# Nanobody variants against ribonuclease VapC

Target, the bacterial ribonuclease VapC: MIALDTSSLISYMAGDEGADVEAVDLALEHKQGVLPPIVLAEMLSDPRLPASVADLLRELPLLPLHDGFWERSGLLRARLIRQGRKAPLADSLIAQTCIDNDVPLITRDTDFRPFERLGGLRLAP

Starting nanobody, numbered sequentially rather than by an antibody scheme: EVQLVESGGGLVQAGGSLRLFCAASGFTVSDPSMSWLRQAPGKRREWVALILRTGIPLYADSVKDRFTISRDNAKNTVSLQMNSLKPEDTAIYFCARGILPLFGVYIEGPTYWGQGTQVTVSS

Modelled complex:
Amino acid sequence: MIALDTSSLISYMAGDEGADVEAVDLALEHKQGVLPPIVLAEMLSDPRLPASVADLLRELPLLPLHDGFWERSGLLRARLIRQGRKAPLADSLIAQTCIDNDVPLITRDTDFRPFERLGGLRLAP
Amino acid sequence: EVQLVESGGGLVQAGGSLRLFCAASGFTVSDPSMSWLRQAPGKRREWVALILRTGIPLYADSVKDRFTISRDNAKNTVSLQMNSLKPEDTAIYFCARGILPLFGVYIEGPTYWGQGTQVTVSS
């Protein structure tokens, strides 16, 4: 299983090129793609999102949130802030979801790099 | 060199049907996602349909259940079957690689669009 981030989903739909877009394509083809619940919320936040896209996203499995997730997410974010990183809250929640479920994240957002280095997030490709 | 050539447009009465074709050269149509867009006079270009690399079709709400996108890998073409046509479907139709704008990301790029094919739906 492999988690899909908002940045790579948007780029994939837009027809951009890149290793992340190719990974999204393969994940969907092999039915290995999963969503952090926060990513579903972000994607559905587009008021002009076509119903067919919403239907596709709703068919993808959601990663569960485990006991202690909220506290761990806050502590992870605090660790990154202490090291001088911006550490957006949404990115911290996405990263912690992936860490707790032991799945890699497909993203093109470089803001996830500190979560890999300092938080144990695995990035794909 | 990547080229896309749209064809199959014409004049049709409301309620009628039309099938558009997009012939691709310089790449294989099954490798990327492929889309149809349209532009009515005085309006912005809007997305109509996308077929993912997986073959999953996605549609704008305005054309869902009336239009069908498909690929023919043997002919290296993408097609759009348009049924139950309405006057508001009148536009120039363009074939493109990918291109579904999300979060207000509009198609500003130059590149892999043909000259389009005119569809005119009379009442």

Every structure and outcome here was a computational prediction, not a laboratory measurement.

## CDR3 and the surface around target I10

The first variant combined F103->Q and Y106->D in the binder's CDR3, and predicted binding got far worse. F103 had rested against target I10, M43, S45 and D46, with a backbone hydrogen bond to D46, while Y106 had only grazed target R48. The variant could not be placed reliably on the target. Trading a well-packed aromatic ring for a polar amide was a plausible cause, although the two changes were not separated.

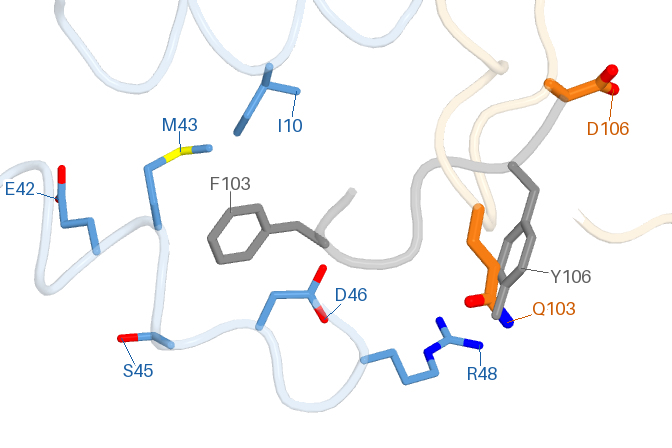
F103->Q and Y106->D laid onto the starting pose near target I10, M43, D46 and R48, with old side chains gray, new ones orange and target residues blue. Here and below, any dashes link polar atoms that lie close in one sampled model; a bond that most other predictions lack is treated as absent in the text.

The variant with D31->K in CDR1 and F103->N in CDR3 was predicted to perform far worse than the start, which remained the current lead. Binder D31 had made only slight contact with target D25. A lysine might seem to suit that acidic neighbor, but no dependable binding pose emerged. Again a polar side chain had replaced the F103 ring, suggesting a shared cause without proving it.

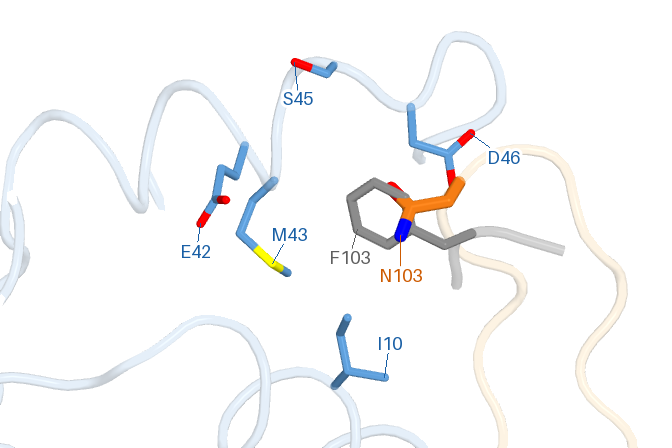
F103->N beside target I10, M43, S45 and D46.

## The CDR loops along the target's helices

With T54->I in CDR2, modelled binding improved greatly. Threonine had packed against target L28 and E29, and isoleucine kept the same partners. Both side chains branch close to the backbone, but isoleucine is larger and has no hydroxyl, so it probably made a better nonpolar match for the leucine and the carbon stem of the glutamate. This variant became the current lead.

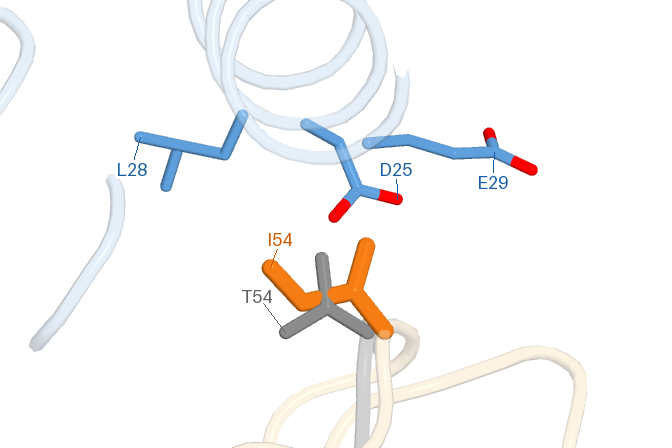
T54->I beside target D25, L28 and E29.

When it came to L58->Y in CDR2 together with I99->Y in CDR3, predicted binding got much worse. Binder L58 had sat against target M13, S52 and V53, whereas I99 had only brushed target M13 and A14. The variant had no trustworthy pose from which to read new contacts. A bulky tyrosine may have crowded the space that leucine filled, but either change could have been responsible.

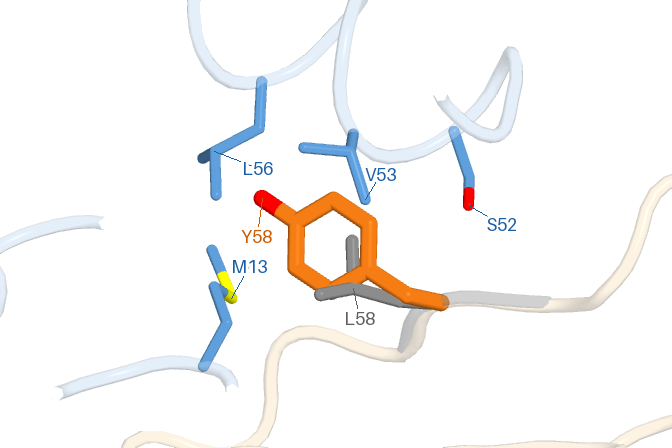
L58->Y laid onto the earlier pose, among target M13, S52, V53 and L56.

The S33->N form, changed in CDR1, was predicted to perform far better than the current lead and replaced it. Serine had made no lasting contact, while asparagine reached just far enough to touch target Y12 and D25. A neutral amide could suit those polar neighbors, but such light contacts did not explain so large a gain. The lead now carried T54->I and S33->N.

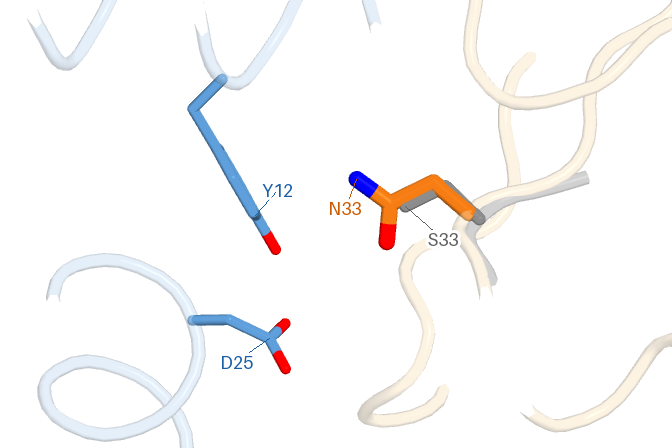
S33->N beside target Y12 and D25.

With V105->Y in CDR3, computed binding held steady. Valine had leaned on target I10. Tyrosine kept that contact, added target A14 and formed a hydrogen bond to target D16. Extra contacts need not bring a net benefit, perhaps because polar groups must give up water to pair with each other. The current lead kept V105.

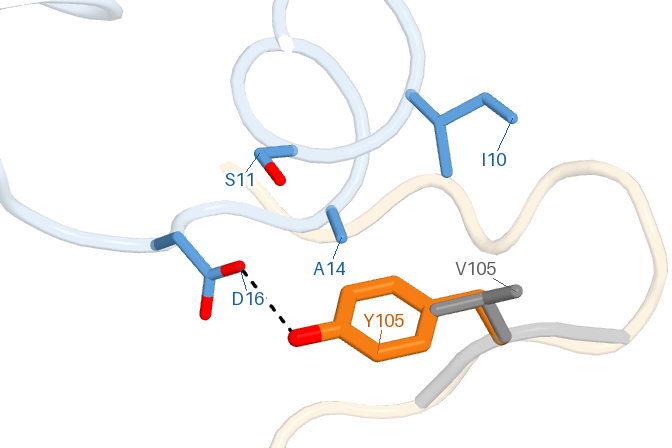
V105->Y beside target I10, A14 and D16.

For the CDR3 pair F103->L and I107->G, predicted binding got far worse. Leucine preserved the contacts with target I10 and D46, including the backbone hydrogen bond, but no longer reached target M43. Glycine gave up the packing of I107 against target A14 and D16, and binder L102 also lost target L49. Both changes removed nonpolar bulk, so either or both could have loosened the loop's fit.

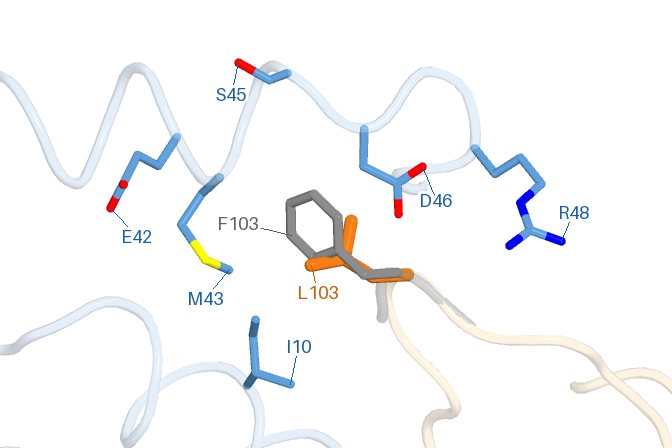
F103->L beside target I10, M43, S45 and D46.

## CDR1 and CDR2 around target Y12 and D25 to E29

The I54->Y form was predicted to perform much worse than the current lead. Tyrosine still lay against target L28 and E29, but its neighbors' contacts shifted. Binder R53 exchanged its salt bridge to target E29 for one to target E22, and binder L58 came away from target L56. The larger ring seemed to be accommodated at the expense of the rest of CDR2.

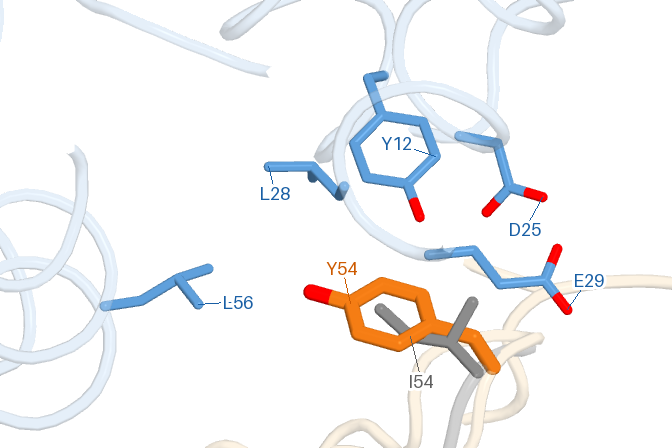
I54->Y with target Y12, D25, L28, E29 and L56.

With I54->K, modelled binding weakened sharply. Lysine retained the packing against target L28 and E29 and added a hydrogen bond to the L28 backbone, while binder L102 gained target I10. However, the salt bridge from R53 to target E29 and the contact from L58 to target L56 were lost again. A flexible, charged side chain apparently could not stand in for isoleucine, even beside an acid.

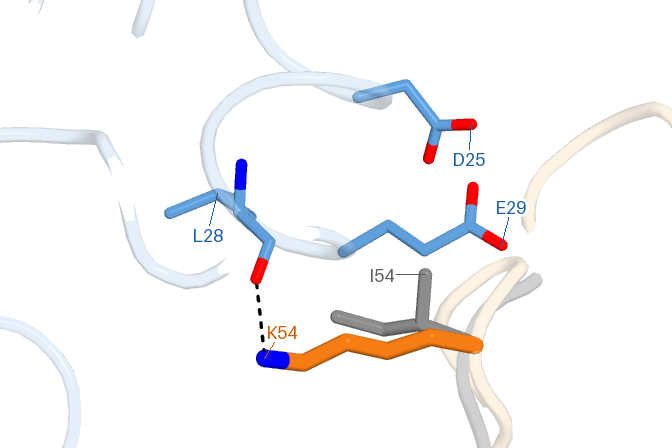
I54->K beside target D25, L28 and E29.

When it came to N33->M in CDR1, predicted binding got far worse. Asparagine had lightly touched target Y12 and D25. Methionine settled against Y12, while binder L52 lost its own contact with that ring. The longer side chain may have displaced a useful neighbor rather than adding to the interface.

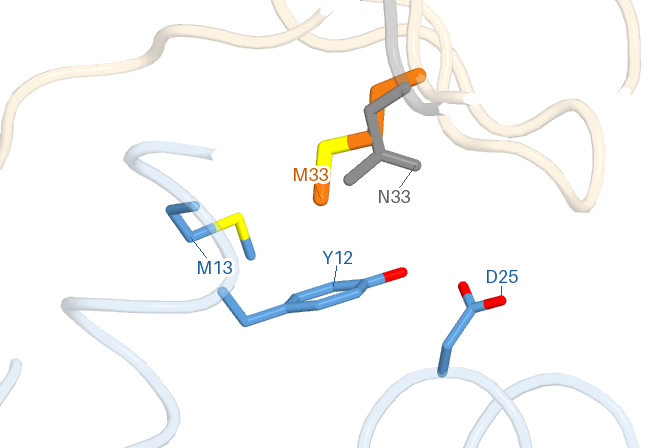
N33->M beside target Y12, M13 and D25.

The variant pairing I54->A and Y59->F in CDR2 fared far worse in the prediction than the current lead. Alanine kept target E29 but fell short of target L28, while position 59 retained its backbone hydrogen bond to target S52. New packing of binder N33 on target Y12 and binder I56 on target L56 did not compensate. The shortened side chain at 54 was the likelier cause, though it was not tested alone.

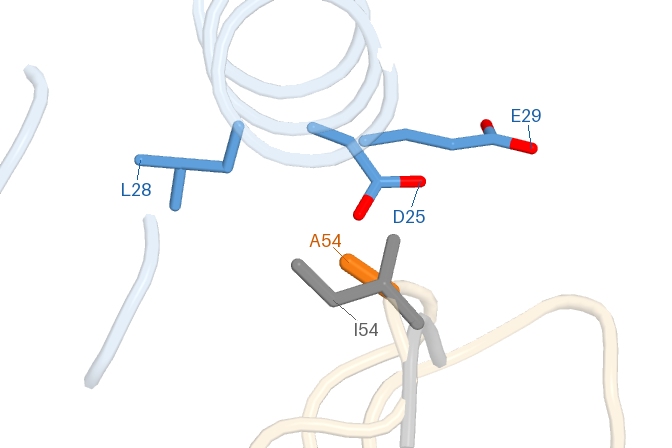
I54->A beside target D25, L28 and E29.

With R53->Y in CDR2 and F103->T in CDR3, expected binding weakened greatly, and no reliable pose remained. R53 had formed salt bridges with target D25 and E29, which a neutral tyrosine cannot do. F103 had covered target I10, M43 and D46 with far more nonpolar surface than threonine offers. Both losses plausibly mattered, but their shares could not be told apart.

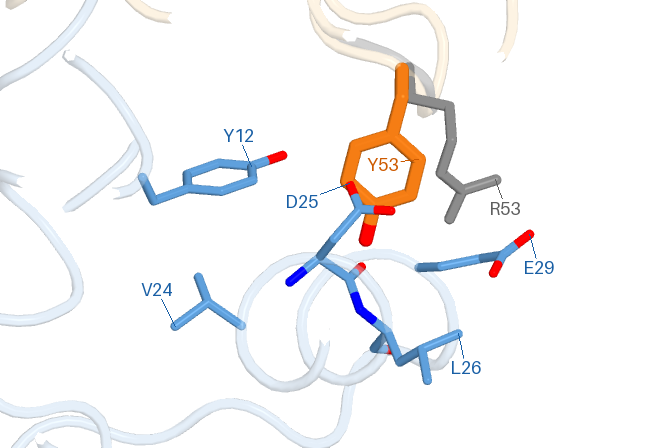
R53->Y laid onto the earlier pose, near target Y12, D25 and E29.

For N33->D, predicted binding to the target got far worse. Asparagine had sat just within reach of target Y12 and D25, whereas the aspartate variant could not be positioned with confidence. The two side chains are nearly the same size, which pointed to charge: aspartate probably repelled target D25. The current lead kept both N33 and I54.

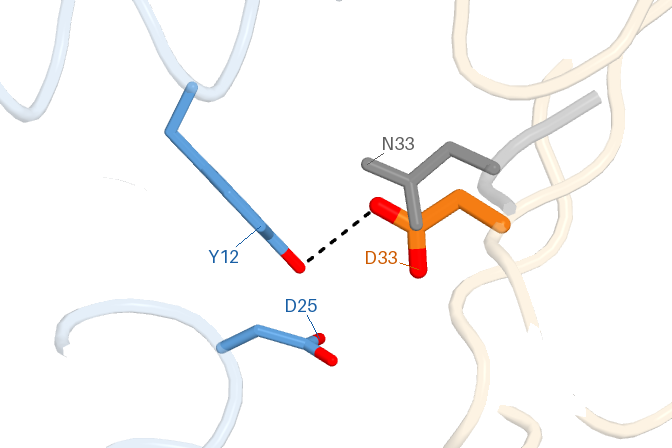
N33->D beside target Y12 and D25.

## CDR3 and the target loops at D16 and D46

The form with P32->Y in CDR1 and I107->S in CDR3 was predicted to perform better than the current lead, and both changes were carried forward. Neither proline nor tyrosine at 32 made steady contact with the target. I107 had packed against target A14 and D16, while serine stayed against D16 and hydrogen-bonded to it. The backbone of binder E108 gained a hydrogen bond to the same aspartate, although L58 lost target V53 and L102 lost target L49. A small hydroxyl side chain plausibly suited this acidic loop, but replacing the proline could also have helped by altering the shape of CDR1.

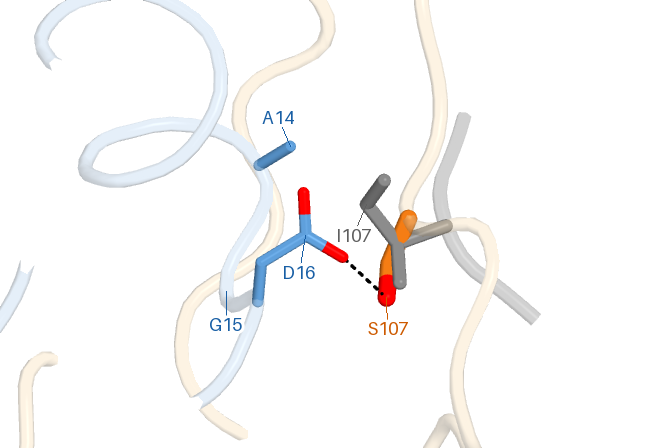
I107->S beside target A14, G15 and D16.

With L102->I in CDR3, computed binding stayed about the same. Leucine had contacted target I10 and M13, and isoleucine added target M43, D46 and L49. Binder L100 also gained target V53, but F103 lost target M43. The packing seemed to have been redistributed within the loop without a net benefit, and L102 was retained.

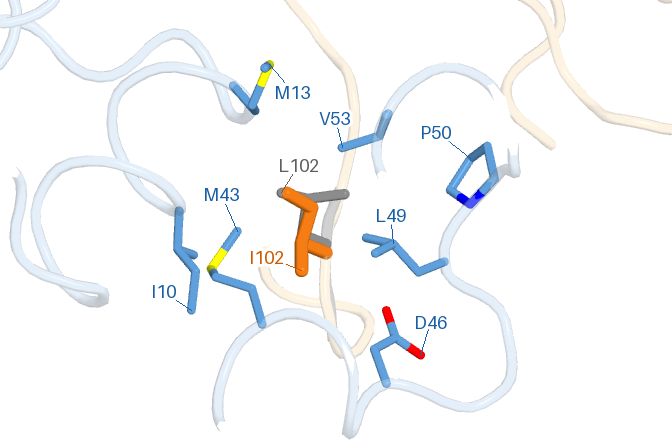
L102->I among target I10, M13, M43, D46 and L49.

## The whole interface

The best design carried P32->Y, S33->N, T54->I and I107->S. It was predicted to bind far better than the start, with a confidently modelled interface.

Final sequence: EVQLVESGGGLVQAGGSLRLFCAASGFTVSDYNMSWLRQAPGKRREWVALILRIGIPLYADSVKDRFTISRDNAKNTVSLQMNSLKPEDTAIYFCARGILPLFGVYSEGPTYWGQGTQVTVSS

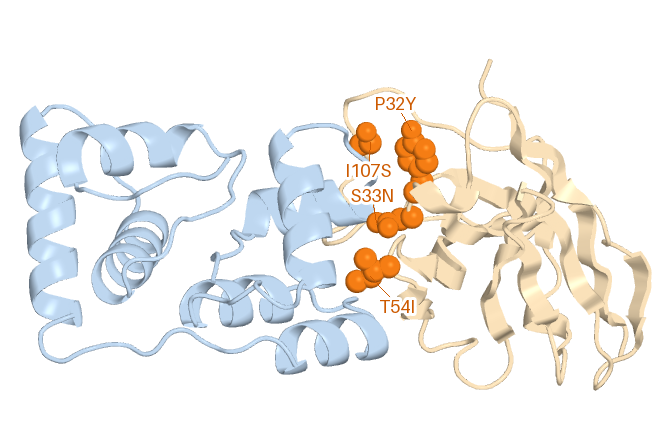
The final complex, with the target pale blue, the binder pale orange and the side chains that differ from the start as orange spheres.

The predictions favored a binder that combined nonpolar packing with polar partners for the target's acids. In CDR3, L100, L102 and F103 covered the surface around target I10, M13 and M43. Every variant lacking the F103 ring fared far worse, though each carried another change too. Binder S107 and the E108 backbone offered hydrogen bonds to target D16, and R97 paired with target E17. In CDR2, L52 and L58 supplied further packing, while the positive R53 bridged target D25 and E29.

The clearest predicted preferences were for a medium-sized, branched nonpolar side chain at 54, against target L28, and a compact neutral amide at 33, near target Y12 and D25. The predictions argued against an aromatic or positively charged residue at 54, a long or acidic one at 33 and, less certainly, extra bulk at 58 or 99. They also gave no reward for simply adding contacts, particularly when a neighboring residue lost its own.